Engineer: The target is the polyisoprenoid-binding protein YceI from Allokutzneria: MTAPAIAGYRSGFWTIDQEHSSVLFTARHMAVGKVHGRFRRFVGKVFTGETVEQSAVRAIIDATSLDTGSAKRDRSLASSEFLESETYPTMEFRSSAVHPYDTDFLVDGELAMHGHTRPVRLKLTFNGIIQDPYTGDTRAGFSAHTTIRRREFGLTFDARLPGGGQLVSDQITITLDIEATLDAPEPG

The starting design is a 66-residue minibinder: GIDYKELFYLLYRLIKHIIKFIIVLAKQKYNEGNDDRELYVKLANQEFYHEQMIKYLIYKIKKALS

Here is the predicted structure of the unmutated complex.
Amino acid sequence: MTAPAIAGYRSGFWTIDQEHSSVLFTARHMAVGKVHGRFRRFVGKVFTGETVEQSAVRAIIDATSLDTGSAKRDRSLASSEFLESETYPTMEFRSSAVHPYDTDFLVDGELAMHGHTRPVRLKLTFNGIIQDPYTGDTRAGFSAHTTIRRREFGLTFDARLPGGGQLVSDQITITLDIEATLDAPEPG
Amino acid sequence: GIDYKELFYLLYRLIKHIIKFIIVLAKQKYNEGNDDRELYVKLANQEFYHEQMIKYLIYKIKKALS
């Protein structure tokens, strides 16, 4: 069985549009709640091959752009007790394979974070391709999610919040909403 | 052919090193921005581009020889 048909599929290189994309994470807090956050600065490139399976993605995320909506929490998570974002200011994802899966895709790759590199698999949904009526750019949309275990990245020291106790779950859900524009062909 | 993939991958590594060096020098000379992170991102993007082009060329060569 061939990969599902993708309306308007174009081979080429694409640039992730940070202004219309999001890199979100969610963790359980004290088993009864959730902490939500995002990374506000990131860049990425997508390659779409002759077949979908030949496609690839690389993203670089500014770890210092962490935003959970609480300045106190953001400082704690950026500290030497957790992300150590002064020492490890970038997080990187580099894909190694793309597979059709039902009506979606699986994107295998590696995530480098906090000095550790671990395999990660994204479940990715293609949301469509359009011609942007204002710029003329070809634009594609994707949604993706995965879970990671923060201890696999050396994030084992829990920051204490007022009141003590276990602060953040080991399992972190990552949710991505991505728009990308097709690059102009490179000269030569 | 038995080693086209390895040959082109080795060539990719050499070309990548040369391009990195040239881009750093050119950017320093004409750079309006001051962010080392910006330069790093630009080099990483070039590296990604060349990696995919080499993989694509290897694929096309293998297909033509099959």

How does it sit?

Analyst: All structures and binding outcomes here are computed, not measured. The binder lays its second helix across the target's strands. Binder Phe48 rests on target Phe13, Lys45 to Phe47, and Ala56 to Arg58, and binder Tyr49, Gln52 and Met53 also touch target Phe13. Binder Glu51 and Lys60 form salt bridges with target Arg94 and Glu50, respectively.

Engineer: Should the candidate with the binder swap p.Phe48Met be considered a downgrade from this baseline?

Analyst: Yes, a large predicted downgrade. Phenylalanine spreads a flat ring over the strands, whereas the methionine candidate cannot be placed reliably. A slimmer, flexible chain probably covers that surface poorly, despite being hydrophobic.

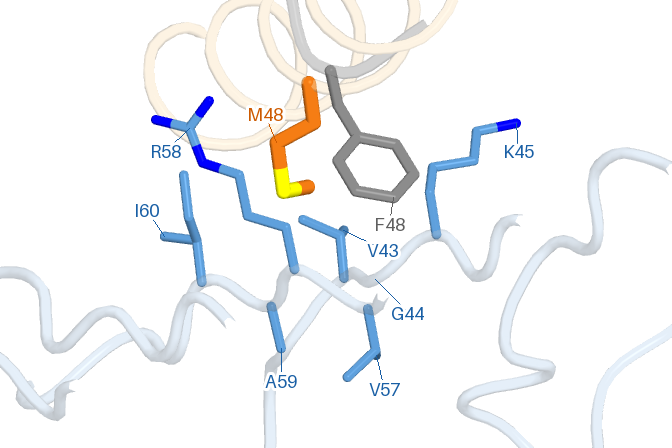
The p.Phe48Met swap, old side chain gray and new orange, with target residues including Lys45, Val57 and Arg58 in blue. These views use one predicted model apiece and draw its polar contacts as dashes; some don't hold up in repeat predictions, and the text doesn't count them.

Engineer: True or false: p.Met53Leu would cost some binding.

Analyst: False; predicted binding is retained. Both side chains lie against target Phe13, so leucine seems to supply a similar nonpolar contact. The baseline keeps methionine.

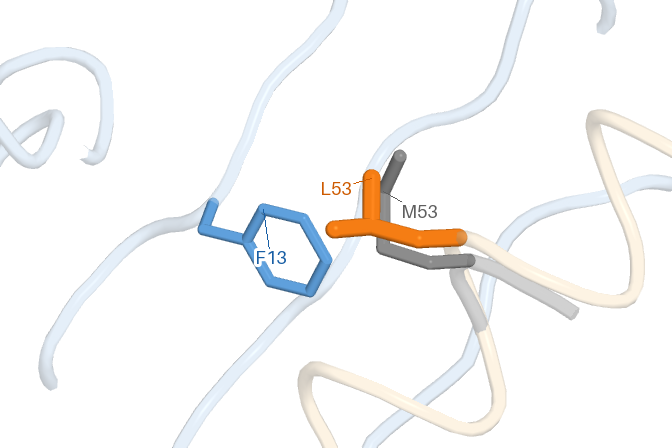
The p.Met53Leu swap beside target Phe13.

Engineer: Does p.Gln52Trp disrupt association with the target?

Analyst: Yes, modelled association is severely disrupted. Glutamine fits against target Phe13 and Phe47, but with tryptophan no dependable pose emerges. Its fused rings may be too bulky for that space.

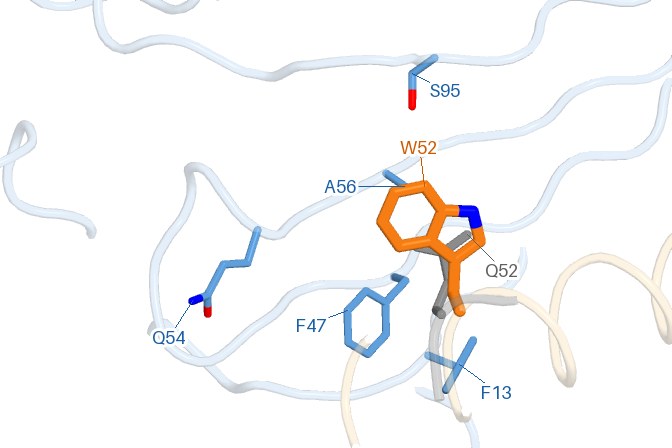
The p.Gln52Trp swap near target Phe13, Phe47 and Ala56.

Engineer: If the binder carried p.Phe48Ala, would binding get stronger?

Analyst: No, it is predicted to weaken greatly, leaving the binder's placement uncertain. Alanine's methyl group presumably cannot span the surface from target Phe13 to Arg58. Together with methionine, this suggests that both size and shape matter here.

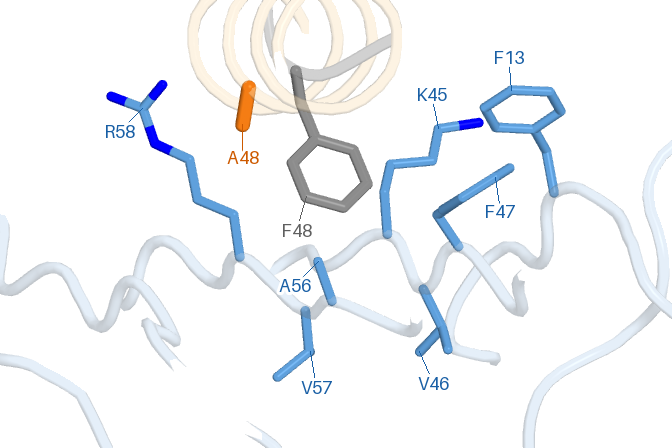
The p.Phe48Ala swap facing target Phe13, Phe47 and Arg58.

Engineer: Briefly: p.Lys60Glu and binding?

Analyst: The swap impairs predicted binding. This lysine, late in the second helix, pairs with target Glu50. Glutamate would set like charges together, a plausible reason that no clear pose is found.

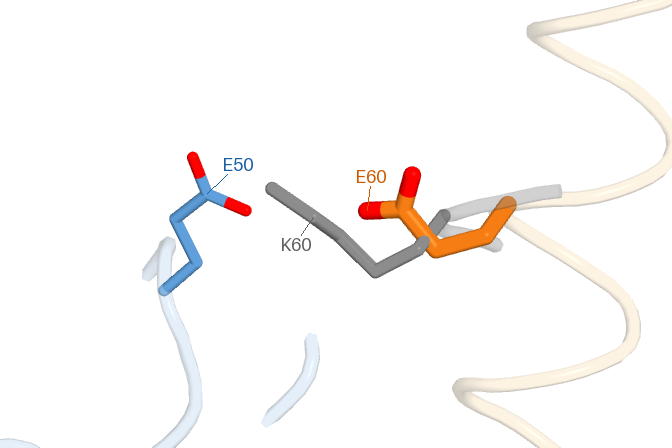
The p.Lys60Glu swap opposite target Glu50.

Engineer: Is p.Tyr40Lys + p.Phe48Val a downgrade from the baseline?

Analyst: Yes, a computed downgrade. Binder Tyr40 touches target Ile60 and hydrogen-bonds to target Glu92. With it and the central phenylalanine replaced, the binder has no reliable placement. Valine may be too short, but the two effects cannot be separated. The starting design remains the baseline.

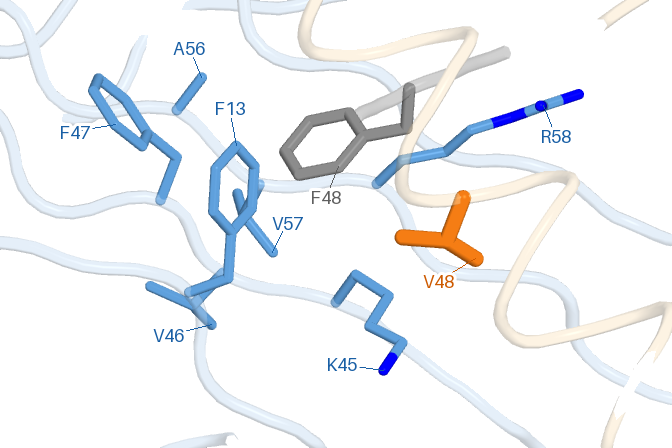
The p.Phe48Val swap laid onto the earlier design's pose, with target Phe13, Phe47 and Arg58.

Engineer: True or false: p.Asn45Phe + p.Tyr49His would cost some binding.

Analyst: False; the candidate gains predicted binding and becomes the baseline. Binder Asn45 touches only target Lys45, while phenylalanine also reaches target Val43, Gly44, Arg58 and Ile60. Binder His49 stays on target Phe13 and hydrogen-bonds to target Glu186, which tyrosine simply touched. Binder Lys27 also gains a salt bridge to target Glu92. Broader nonpolar coverage could help, though neither swap is isolated here.

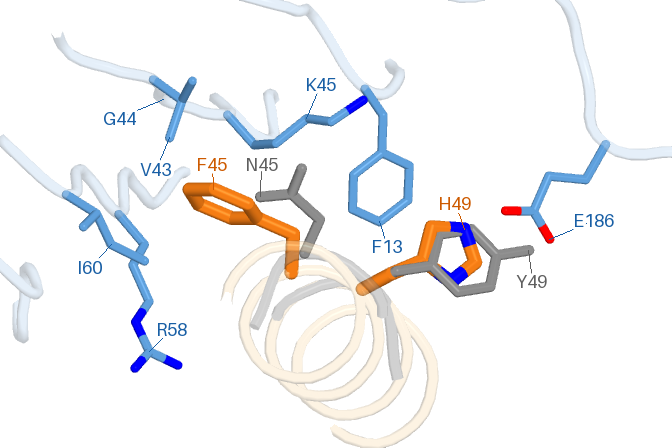
The p.Asn45Phe + p.Tyr49His swaps with target Phe13, Val43, Lys45, Ile60 and Glu186.

Engineer: Does p.His49Phe disrupt association?

Analyst: No, modelled association is essentially unaffected. The ring still meets target Phe13, although the hydrogen bond to target Glu186 disappears and binder Tyr40 leaves target Ile60. That bond therefore looks dispensable. The baseline keeps histidine.

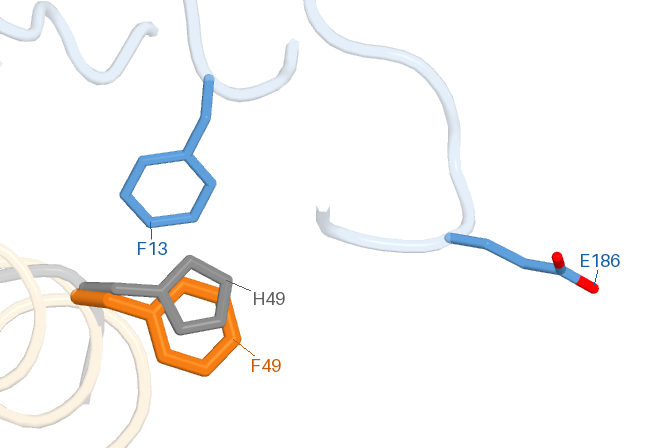
The p.His49Phe swap near target Phe13 and Glu186.

Engineer: Would binding get stronger with p.Met53Trp?

Analyst: No, it is expected to stay about the same. Methionine touches target Phe13, whereas tryptophan finds no lasting partner, which suggests this contact contributes little. Methionine stays.

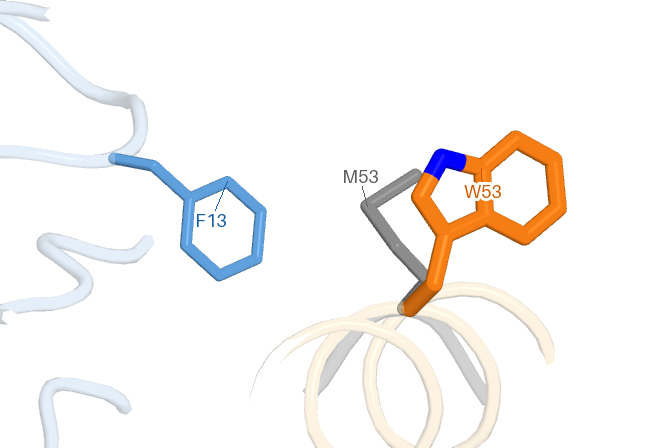
The p.Met53Trp swap with target Phe13.

Engineer: Briefly: p.Lys27Asn + p.Glu47Trp and binding?

Analyst: No appreciable predicted effect. Binder Lys27, on the first helix, loses its hydrogen bond to target Thr90 and salt bridge to target Glu92. Binder Glu47 loses bridges to target Arg58 and Arg94. Neither replacement holds a contact, and binder Tyr30 and Asn31 also let go. Meanwhile, binder His17 and Lys20 reach target Glu186, and binder Arg37 meets target Pro89. These gains may compensate, or the bridges may be worth little in competition with water. Neither swap is kept.

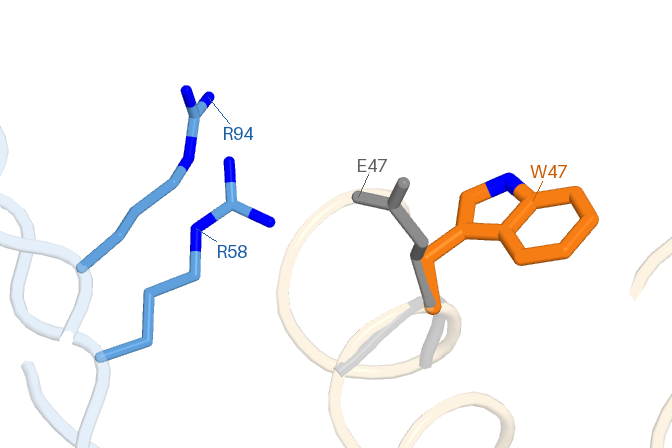
The p.Glu47Trp swap with target Arg58 and Arg94.

Engineer: Should p.Gln52Tyr count as a downgrade?

Analyst: No, it is a predicted upgrade and joins the baseline. Tyrosine keeps target Phe13 and Phe47 and adds Ala56. Binder Tyr56, Phe45 and Lys27 also settle against target Phe47, Ala59 and Thr90, respectively. A single ring seems to suit this aromatic patch, where the larger tryptophan fared badly in the starting design.

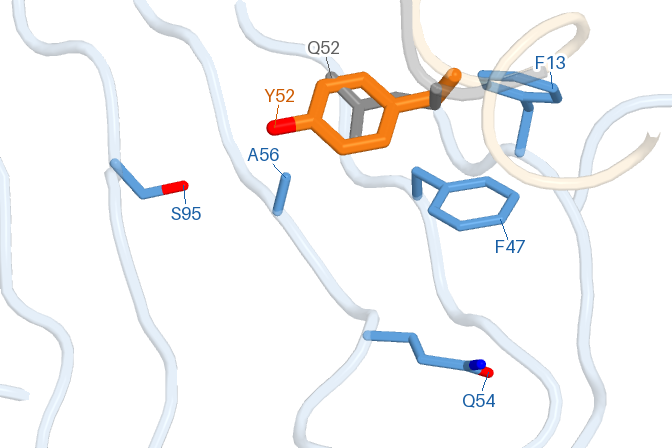
The p.Gln52Tyr swap near target Phe13, Phe47 and Ala56.

Engineer: True or false: on this baseline, p.Met53Leu would cost binding.

Analyst: False; computed binding again holds. Leucine only grazes target Phe13, and binder Lys60 regains a bridge to target Glu50 that had lapsed in the baseline. The position still looks tolerant, and methionine stays.

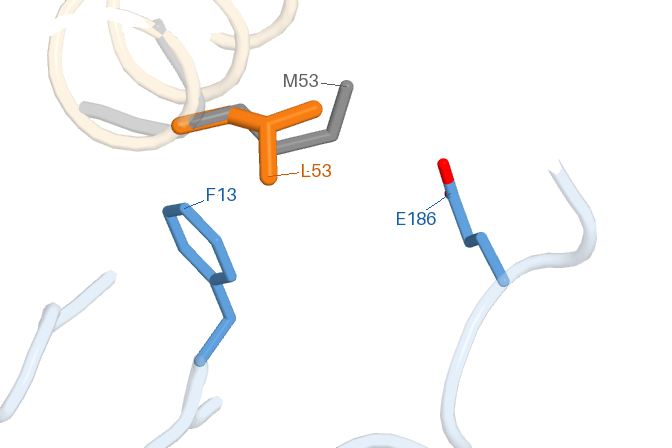
The p.Met53Leu swap with target Phe13 and Glu186.

Engineer: Does p.Tyr30Lys disrupt association?

Analyst: No, predicted association is strongly promoted, making this the baseline. The first-helix tyrosine leans on target Pro89 and Thr90, while lysine has no persistent partner, and binder Lys27 loses its contacts too. On the second helix, binder Arg37 and Lys60 gain bridges to target Asp62 and Glu50, and binder Val41 meets target Ile60. Releasing the first helix may let the second seat better, but the new lysine offers no contact to explain the gain.

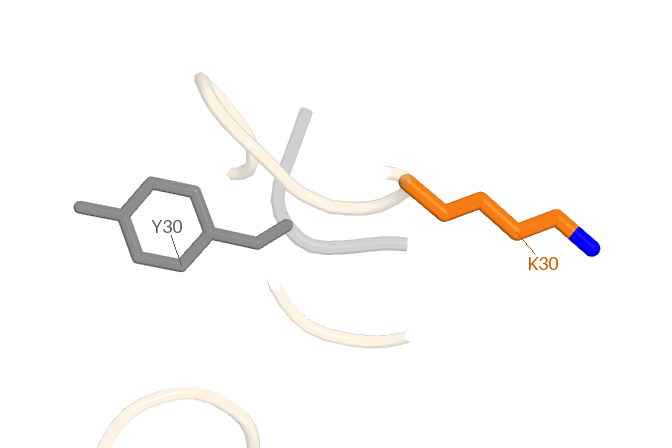
The p.Tyr30Lys swap, with the old binder laid onto the new pose and no target residue close enough to draw.

Engineer: If the binder carried p.Phe45Met, would binding get stronger?

Analyst: No, it is predicted to weaken sharply. Methionine keeps the ring's partners except target Ala59, and binder Arg37, Val41 and Tyr59 even gain contacts. Its flexibility might carry a cost, but the contacts do not explain so large a drop. Phenylalanine stays.

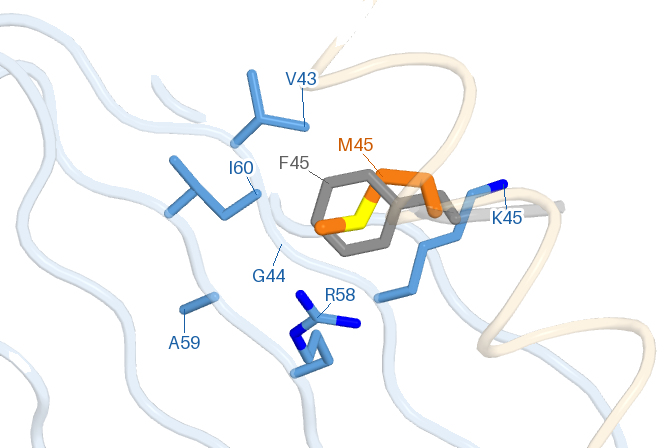
The p.Phe45Met swap over target Val43 to Lys45 and Arg58 to Ile60.

Engineer: Briefly: p.Tyr9Met + p.Phe45Leu and binding?

Analyst: Essentially no computed effect. On the first helix, binder Tyr9 only brushes target Gly188, and methionine makes no stable contact. Leucine retains just target Val43 and Lys45, and binder Ala44 loses its backbone hydrogen bond to target Arg58. A ring is thus apparently not essential at binder position 45, at least in this pairing, though the contacts leave unclear why leucine fares better there than methionine. Neither swap is kept.

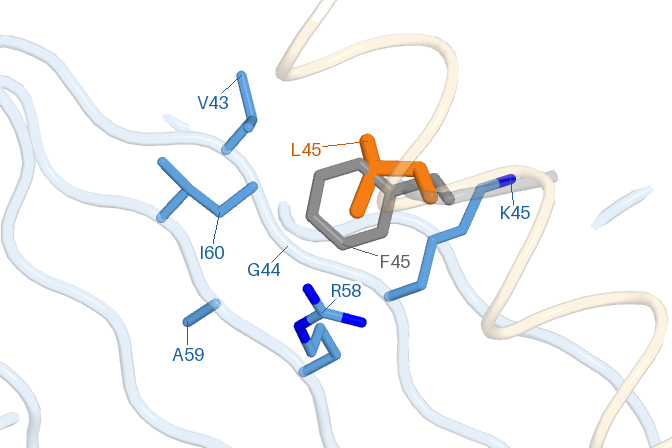
The p.Phe45Leu swap over target Val43 to Lys45 and Arg58 to Ile60.

Engineer: Which design comes out best overall?

Analyst: The one carrying p.Tyr30Lys + p.Asn45Phe + p.Tyr49His + p.Gln52Tyr, with a confidently modelled interface and far better predicted binding than the start: GIDYKELFYLLYRLIKHIIKFIIVLAKQKKNEGNDDRELYVKLAFQEFHHEYMIKYLIYKIKKALS

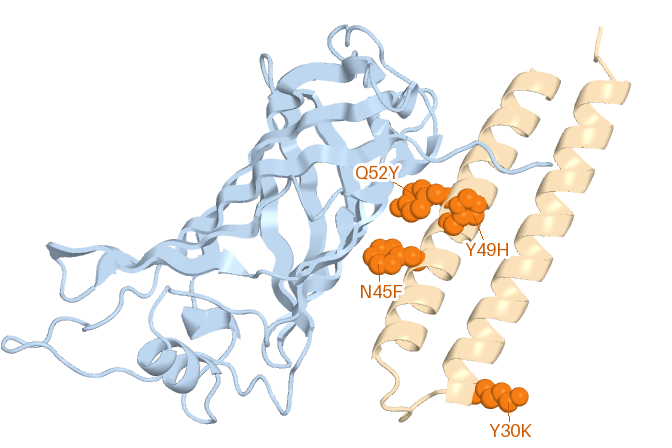
The final complex, target pale blue and binder pale orange, with side chains that differ from the start as orange spheres.

Engineer: What does this target want from a binder?

Analyst: The predictions favor a helix presenting hydrophobic side chains to the target's strands. Binder position 48 does best with phenylalanine, and position 52 with tyrosine against target Phe13, Phe47 and Ala56. At binder position 45, phenylalanine gives broad coverage and leucine is tolerated, although each arrived with another swap. Binder position 49 accepts histidine or phenylalanine, and 53 accepts methionine, leucine or tryptophan.

Around that core, the predictions favor lysine at binder position 60, facing target Glu50, and lysine over tyrosine at binder position 30, even without a direct contact. In the final model, binder Arg37, Glu47 and Lys63 also complement target Asp62, Arg58 and Glu50. On the binder, the predictions argue against smaller side chains at 48, tryptophan at 52, methionine at 45 and a negative charge at 60.